Fitting a nanobody to a UPF0235 protein

The chemical problem at this site is to cover a mixed surface, where strands, helices and loops set hydrophobic side chains among charged ones and exposed backbone. A binder must bury the nonpolar parts while replacing the hydrogen bonds that the polar parts make with water. The target is UPF0235 protein ENP65_06530 from a Dehalococcoidia bacterium, and the binder is a nanobody. All structures and binding effects described here are computed estimates that would need confirmation by experiment.

Target sequence: MGRLKVRVIPGAGRFEIAGWQGDTLRIRVAEPARAGRANAGLVRGLARTLGLPESAVAIRRGHAARIKLVEVTGLDDAELLRRLGGPEHG

Starting nanobody: QVQLVESGGGLVQPGGSLRLSCAASRSISGAIIMGWYRQAPGKERESVASHFQSGSTNYADSVKGRFTISRDNAKNTVYLQMNSLKPEDTAVYYCTTLYYDIPPPSWGQGTQVTVSS

A model of the two together, with the target as the first chain:
């Protein structure tokens, strides 16, 4: 199970993985920040990006915040970072 | 399914330069992430550079200031310009992509870079 810190930018016209800022991946979602819509858009877009079912992607913390902790079943931390272009720190 | 072909590797002296190319079978304008990884003998594969659709880039600390990742959407090609090469840069270099709604490709054969006197 891999874990990912995400900064969500809602209402952004389209889903887009925008790049890393430190240990936090910036993700734009098309959905607005209301009624759980941005969260649903995040889960759907991230699952599609990783080639996983939506059930493999879960928000564990920060459901009402822009910075969220996301868990991904089926990938470990190292593989998740590799796929998402994560920063290589020595 | 996206197919990727790496090229441009070779033998070069320390301080030299090489430009690696990664040709994609699909338009890279839709690629969310294009990246370069490398694997030295007996070591784990490591991320070297990433280029996001947004224009943002990431680099491994060991290559910052020496390597530059870029895209040419018209040629469906991503590049890694490697300058001031060091023996520790010796590795097989691989490219990778992520597209929305498309499975990521398997690792290919890569391209060998050897930096030696």
């Amino acid at each position: 199970m891999g874990r990912l810190k995400v900064r969500v930018i809602p209402g952004a016209g389209r889903f887009e993985i925008a790049g890393w800022q430190g240990d936090t991946l910036r993700i734009r979602v098309a959905e607005p920040a209301r009624a759980g819509r941005a969260n649903a858009g995040l889960v759907r877009g991230l699952a599609r990006t990783l080639g996983l079912p939506e059930s493999a992607v879960a928000i564990r913390r920060g459901h009402a915040a822009r910075i969220k902790l996301v868990e991904v079943t089926g990938l470990d931390d190292a593989e998740l970072l590799r796929r998402l272009g994560g920063p290589e720190h020595g | 399914q996206v197919q990727l072909v790496e090229s441009g590797g070779g033998l070069v002296q320390p301080g030299g330069s090489l430009r690696l190319s990664c040709a994609a079978s699909r338009s890279i304008s839709g690629a969310i992430i294009m990246g370069w990884y490398r694997q030295a003998p007996g070591k784990e594969r490591e991320s070297v550079a990433s280029h996001f659709q947004s224009g943002s880039t990431n680099y491994a600390d060991s290559v910052k200031g020496r390597f530059t990742i870029s895209r040419d959407n018209a040629k469906n090609t991503v590049y890694l310009q490697m300058n001031s090469l060091k023996p520790e840069d010796t590795a097989v270099y691989y490219c990778t992509t992520l597209y929305y709604d498309i499975p990521p490709p398997s690792w290919g054969q890569g391209t060998q870079v050897t930096v030696s006197s």

Residues are numbered sequentially along each chain, without an antibody numbering scheme. Every replacement is made in the nanobody, and each round is compared with the working design, the best one so far.

1. The first round combines p.Phe52Ile and p.Ser56Phe in CDR2. Phe52 lies against target Ile17, Gly19, Trp20 and Gly85, while Ser56 grazes target Ala18 and Gly19. Think of the pair as a large downgrade to predicted binding. No reliable placement on the target emerges, and either the lost ring or the added bulk could be responsible.

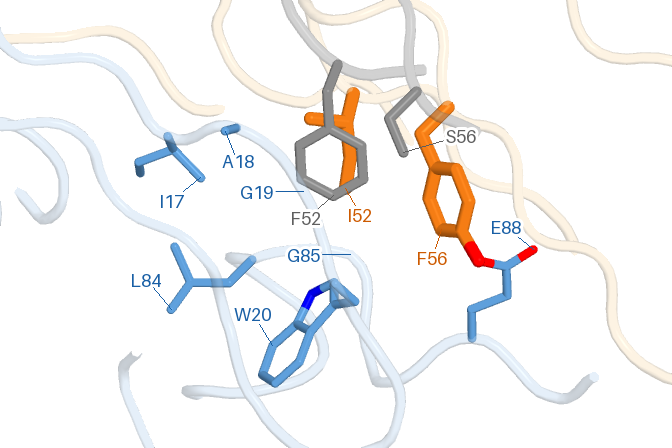
Replacements p.Phe52Ile and p.Ser56Phe near target Ile17, Gly19 and Trp20, with old side chains gray, new ones orange and target residues blue. The close-ups each come from a single predicted structure, whose polar contacts are dashed; only those that persist from model to model count as bonds in the text.

2. Next come p.Gln53Ile in CDR2 and p.Tyr99Met in CDR3, where the old residues only brush target Glu16 and Thr49, respectively. The predicted affinity trails that of the working design by a wide margin. The pose becomes uncertain, which such light contacts do not explain.

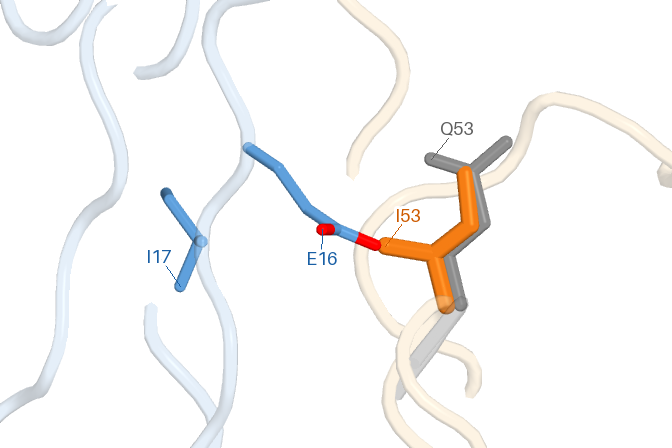
Replacement p.Gln53Ile, overlaid on the earlier pose, beside target Glu16 and Ile17.

3. Replacement p.Tyr100Phe removes the hydroxyl from a CDR3 ring that contacts target Phe15, Gly45 and Arg48 and hydrogen-bonds to that arginine. Taken on its own, it appears neutral for predicted binding. Phe100 lies against target Phe15, Arg48 and Thr49 without the hydrogen bond, suggesting that the ring matters more than the hydroxyl. The working design keeps Tyr100.

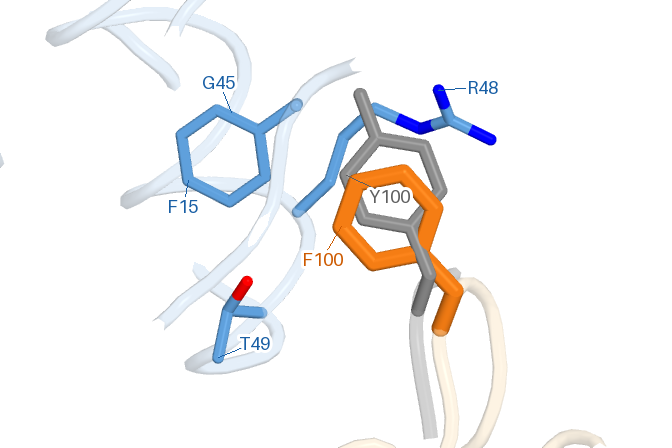
Replacement p.Tyr100Phe among target Phe15, Gly45, Arg48 and Thr49.

4. With p.Phe52Asn, a small amide replaces the ring covering target Ile17, Gly19, Trp20 and Gly85. Think of it as a major downgrade to modelled binding. The complex has no dependable arrangement, probably because asparagine cannot cover this broad, largely nonpolar patch.

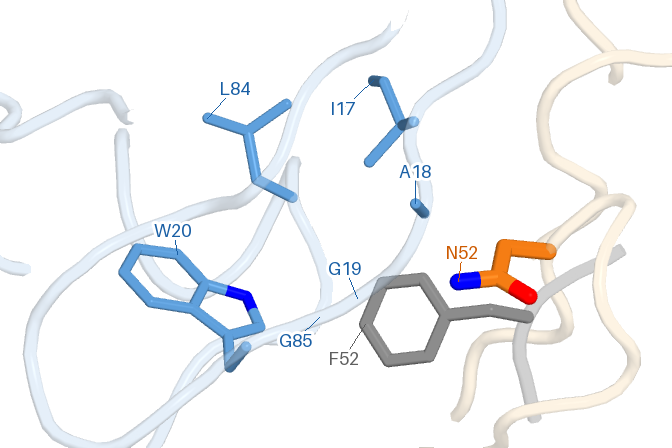
Replacement p.Phe52Asn near target Ile17, Gly19, Trp20 and Gly85.

5. Replacement p.Phe52Tyr adds a hydroxyl to the same ring, between the target's Ile17–Trp20 strand and Gly85. The predicted affinity exceeds that of the working design. Tyr52 still covers target Ile17 and Gly19 and now hydrogen-bonds to the backbone of target Leu84 and Gly85. Nearby, binder Ser54 trades target Ala18 for Glu16, and binder Ser56 bonds to the Ala18 backbone. The likely gain is polar anchoring without giving up the ring. Tyr52 is carried forward.

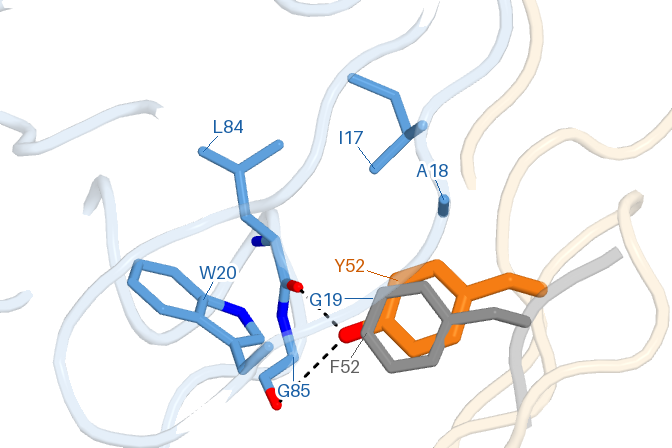
Replacement p.Phe52Tyr with target Ile17, Gly19, Leu84 and Gly85.

6. In p.Tyr52His, an imidazole replaces the phenol that spans from target Ile17 and Gly19 to the Leu84 and Gly85 backbone. Taken alone, it appears to disfavor binding strongly in the prediction. No trustworthy pose results. Histidine is aromatic, but probably too short and polar to bridge these surfaces.

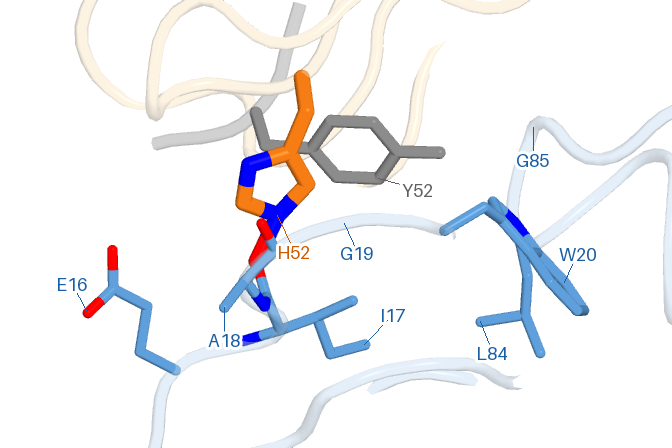
Replacement p.Tyr52His near target Ile17, Gly19, Leu84 and Gly85.

7. This round joins p.Ile32Val, p.Tyr100Trp and p.Asp101Tyr. Ile32 in CDR1 touches target Ile17 and Thr49, Tyr100 meets target Phe15, Arg48 and Thr49, and Asp101 forms a salt bridge and backbone hydrogen bond with that arginine. Think of the set as a downgrade to predicted binding. The placement is unresolved. Crowding and the loss of a charge pair are plausible causes, but cannot be separated.

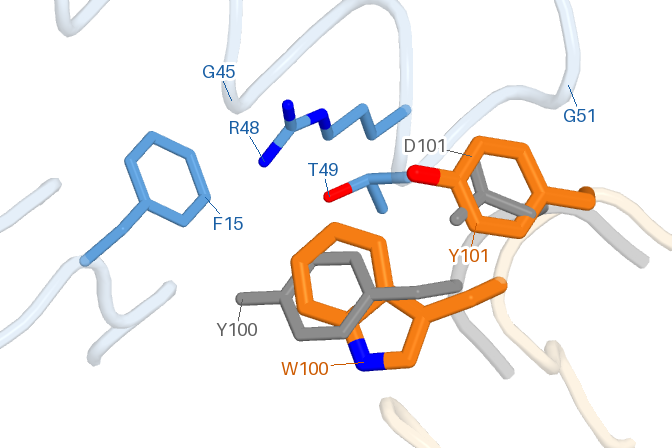
Replacements p.Tyr100Trp and p.Asp101Tyr near target Phe15, Arg48 and Thr49.

8. Here p.Met34Ser accompanies p.Ser54Gly. Met34 has no lasting target contact, whereas Ser54 rests against target Glu16 and bonds to it through the backbone. The predicted affinity far exceeds that of the working design. Gly54 keeps that bond and the pose shifts, bringing binder Ile33, Tyr52 and Gln53 against target Ile17, Ala18 and Arg14, respectively, although Tyr52 loses its bond to target Gly85. Glycine may let CDR2 settle more comfortably, or Ser34 may act indirectly. Both are kept.

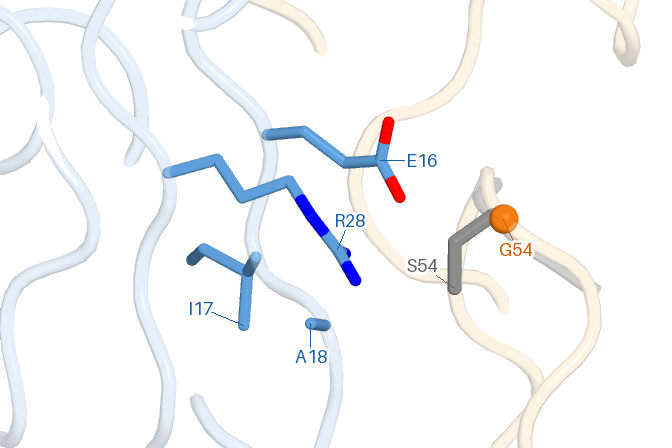
Replacement p.Ser54Gly beside target Glu16, Ile17 and Ala18.

9. The replacements are p.Ile28Val, p.Leu98Val and p.Ile102Glu. Ile28 makes no persistent contact, Leu98 meets target Thr49 and Arg83, and Ile102 skims target Arg48. Taken together, they appear to favor binding in the model. Val98 retains only Thr49, while Val28 and Glu102 have no regular partner. Binder Ile32 gains target Phe15, Tyr52 gains target Trp20, and Tyr100 takes over from Asp101 in backbone bonding to target Arg48. The benefit may lie in this resettling, and all three enter the working design.

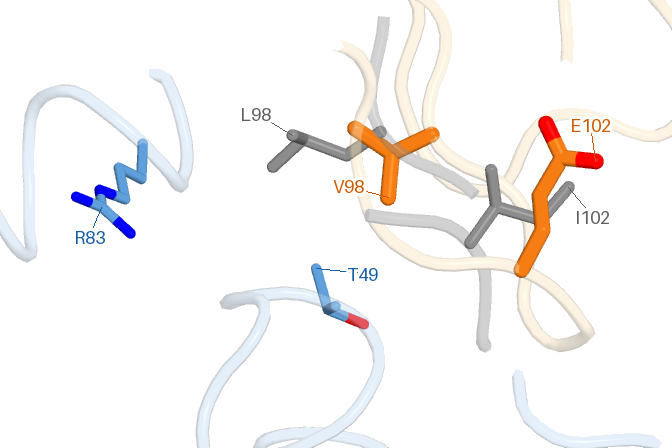
Replacements p.Leu98Val and p.Ile102Glu, with target Thr49 and Arg83.

10. This round introduces p.Gly54Asp, p.Tyr59Phe and p.Pro104Leu. Gly54 bonds through its backbone to target Glu16, Tyr59 lightly touches target Glu88 and His89, and Pro104 rests on target Gly51. Think of the trio as a steep downgrade to expected binding. No convincing complex emerges. Aspartate could be repelled by Glu16, though losing the proline's constraint on CDR3 could also matter.

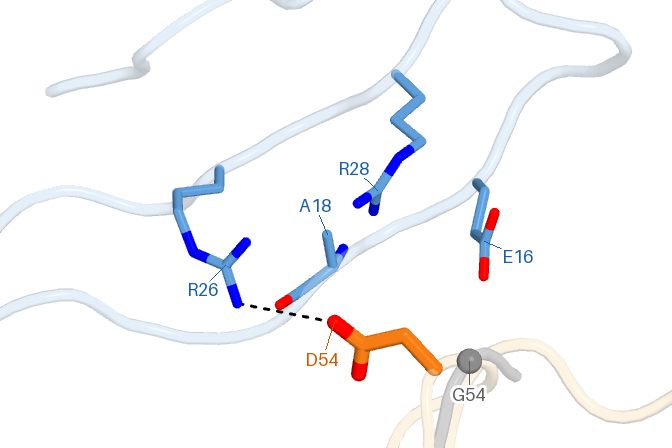
Replacement p.Gly54Asp near target Glu16, Ala18, Arg26 and Arg28.

11. Replacements p.Tyr52Phe and p.Val98Leu restore two starting residues. Tyr52 covers target Ile17, Gly19 and Trp20 and hydrogen-bonds to Trp20 and the Leu84 backbone, while Val98 touches target Thr49. The predicted affinity falls far below that of the working design. Phe52 makes broad contact but lacks those hydrogen bonds, and Leu98 only grazes target Thr49 and Arg83. Either change could account for the loss.

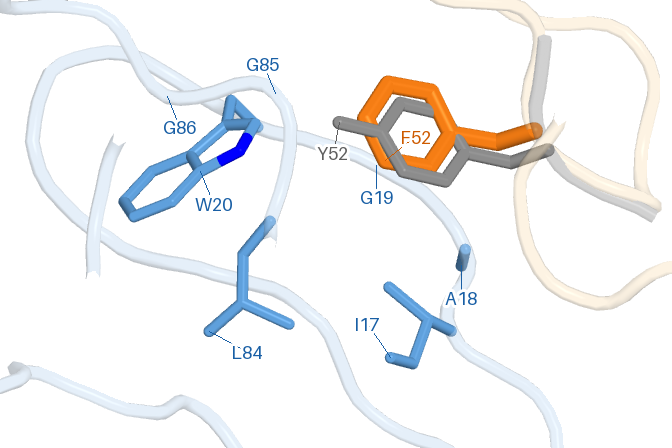
Replacement p.Tyr52Phe among target Ile17, Gly19, Trp20 and Leu84.

12. Now p.Val98Leu is made singly, lengthening the side chain that meets target Thr49. On its own, it appears to disfavor predicted binding heavily. Leu98 leans on target Arg83 instead, while binder Ile33 loses target Ile17, Gln53 loses target Arg14, and Tyr100 loses its backbone bond to target Arg48. Leucine, accommodated in earlier designs, seems to pry this arrangement apart. The previous round's loss therefore cannot be assigned to Phe52.

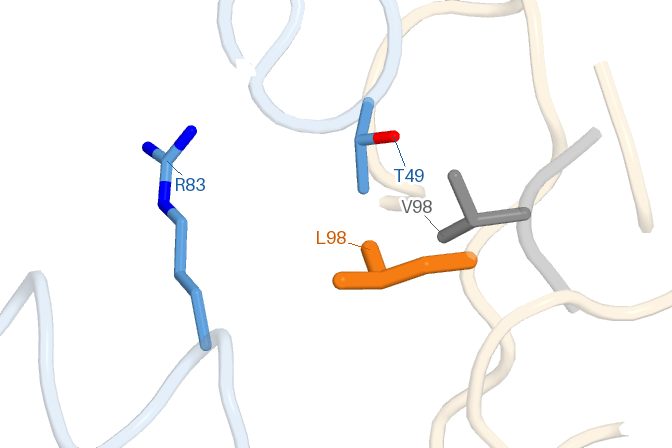
Replacement p.Val98Leu beside target Thr49 and Arg83.

13. With p.Tyr52Lys, a flexible cation replaces the ring held among target Ile17, Gly19, Trp20 and Leu84. Think of this as a severe downgrade to predicted binding. The nanobody finds no well-defined position. Lysine has length but no flat face, and burying its charge is probably costly.

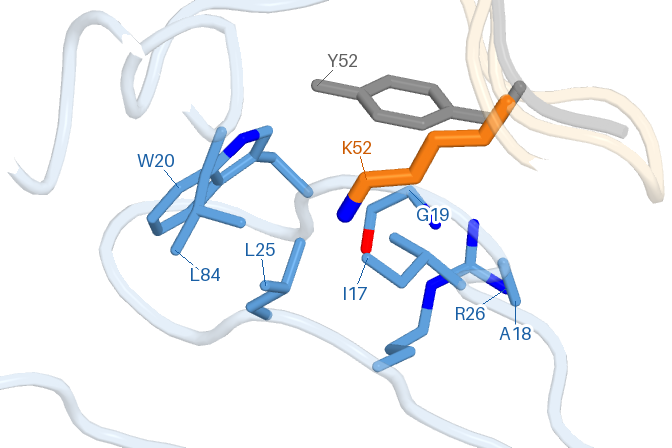
Replacement p.Tyr52Lys, overlaid on the earlier pose, near target Ile17, Trp20 and Arg26.

14. This round groups p.Ile32Leu, p.Tyr59Leu and p.Asp101Asn. Ile32 lies against target Phe15 and Ile17, Tyr59 brushes target Glu88 and His89, and Asp101 now only skims target Arg48. The computed affinity trails that of the working design. Leu32 exchanges target Ile17 for Thr49, Leu59 loses touch, and Asn101 stays marginal. The Gln53 contact and Tyr100 backbone bond vanish again. Altered branching at position 32 may disturb the fit, but it is not tested alone.

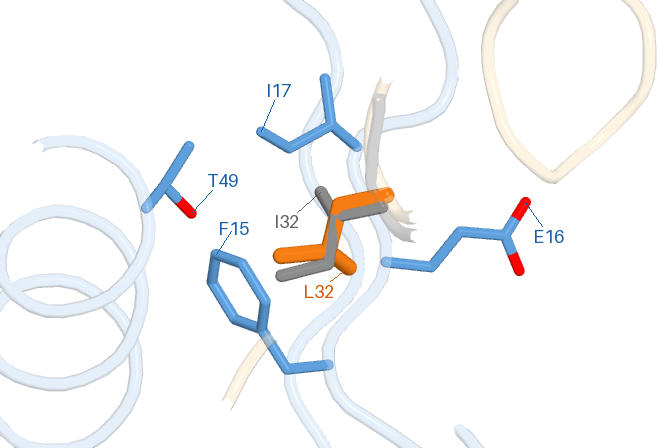
Replacement p.Ile32Leu with target Phe15, Ile17 and Thr49.

15. Replacement p.Tyr52His returns in the current background, where Tyr52 contacts target Ile17 and Gly19 and bonds to Trp20 and the Leu84 backbone. Taken by itself, it appears to weaken modelled binding greatly. The pose is again indeterminate, suggesting that the intervening changes do not make up for the smaller, more polar ring.

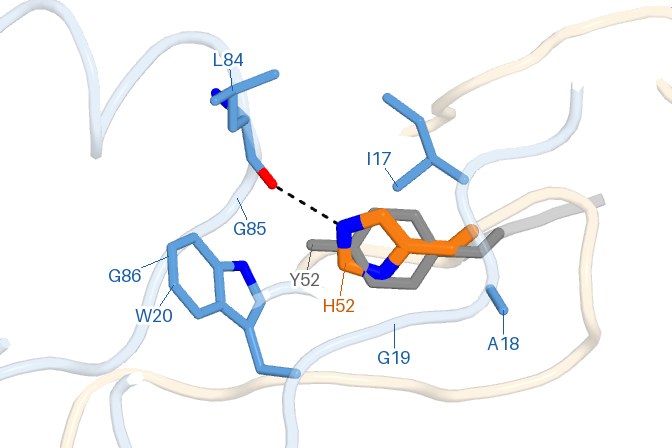
Replacement p.Tyr52His near target Ile17, Gly19, Trp20 and Leu84.

16. Next are p.Asn58Arg, p.Tyr59His and p.Asp101Tyr. Asn58 rests on target Trp20 and bonds to the backbone of target Gly85, Gly86 and His89. Tyr59 grazes target Glu88 and His89, and Asp101 grazes target Arg48. Think of the combination as a large downgrade to predicted binding. Arg58 keeps the glycine bonds but loses His89, His59 disengages, and Tyr101 hydrogen-bonds to Arg48. The pose shifts, parting binder Ile32 from target Phe15, Ile33 from target Ile17, and Glu44 from target Arg82. The local gains apparently cost more elsewhere.

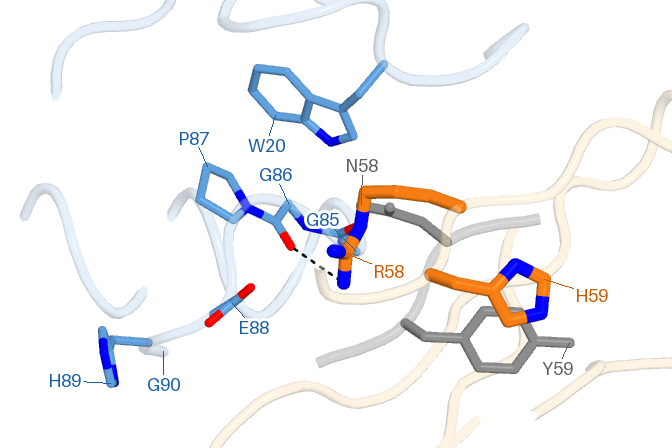
Replacements p.Asn58Arg and p.Tyr59His near target Trp20, Gly85, Gly86 and His89.

17. Replacements p.Ser50Ile, p.Tyr52Ser and p.Gln53Met all fall in CDR2. Ser50 just reaches target Gly85, Tyr52 links target Ile17, Gly19 and Trp20 to Leu84, and Gln53 meets target Arg14. The predicted affinity lags far behind that of the working design. No credible pose is found. Losing the ring is a likely cause, although the other changes may contribute.

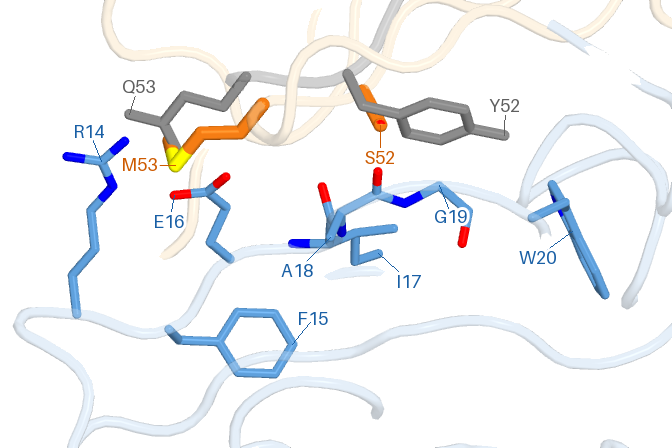
Replacements p.Tyr52Ser and p.Gln53Met, overlaid on the earlier pose, along target Arg14 to Trp20.

18. Here p.Tyr52Arg is paired with p.Ser56Leu. Tyr52 occupies its patch by target Ile17, Gly19, Trp20 and Leu84, and Ser56 bonds to the backbone of target Ala18. Taken as a pair, they appear to disfavor predicted binding sharply. The binding geometry is uncertain. Arginine would bring charge onto a largely nonpolar patch and leucine lacks serine's hydroxyl, so both may contribute.

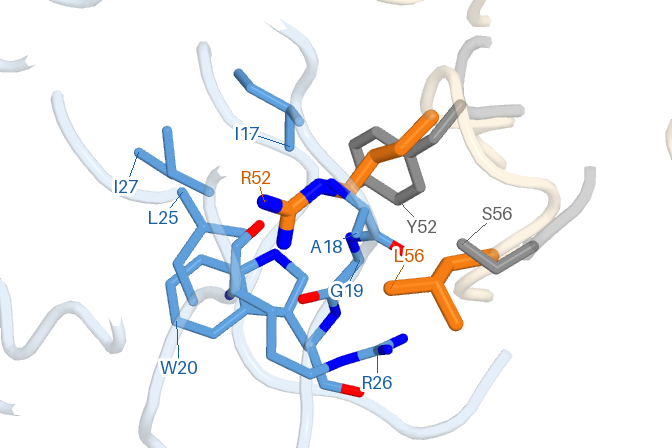
Replacements p.Tyr52Arg and p.Ser56Leu, overlaid on the earlier pose, near target Ala18, Trp20 and Arg26.

The best design overall is that of round 9, carrying p.Ile28Val, p.Met34Ser, p.Phe52Tyr, p.Ser54Gly, p.Leu98Val and p.Ile102Glu. Its interface is modelled with confidence, and its predicted binding is far better than that of the starting nanobody.

Final nanobody: QVQLVESGGGLVQPGGSLRLSCAASRSVSGAIISGWYRQAPGKERESVASHYQGGSTNYADSVKGRFTISRDNAKNTVYLQMNSLKPEDTAVYYCTTVYYDEPPPSWGQGTQVTVSS

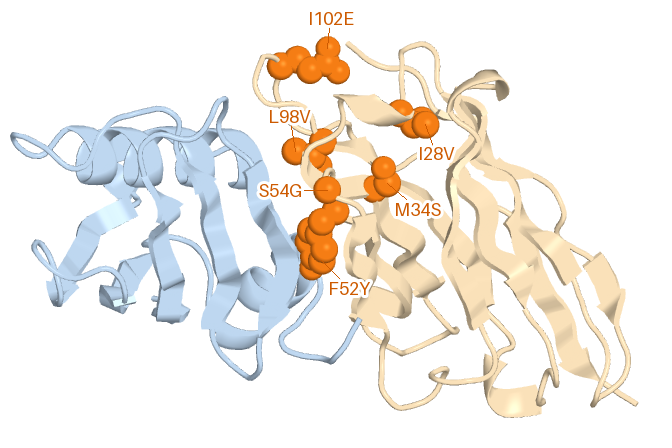
The whole final complex, with the target pale blue, the nanobody pale orange and side chains that differ from the start as orange spheres.

For this target, the predictions favor a large aromatic side chain at binder position 52, preferably tyrosine, covering target Ile17, Gly19 and Trp20 while bonding to the Leu84 backbone. They also favor compact valine at 98 against target Thr49, and tyrosine or phenylalanine at 100 against target Phe15 and Arg48. In the best model, binder Ile32 and Ile33 supply nonpolar contact around target Ile17, while Gly54, Ser56 and Asn58 provide small, hydrogen-bonding positions along the target's strand and terminal loop. Framework Tyr37 and Glu44 hold target Arg82. Gly54 and Ser34 are favored as a pair, with their separate contributions unknown.

The predictions argue most directly against smaller polar or charged residues at 52, and against leucine at 98 in the final arrangement. Bulk at 56, an acid at 54 and tyrosine at 101 also warrant caution, though each appears only alongside other replacements.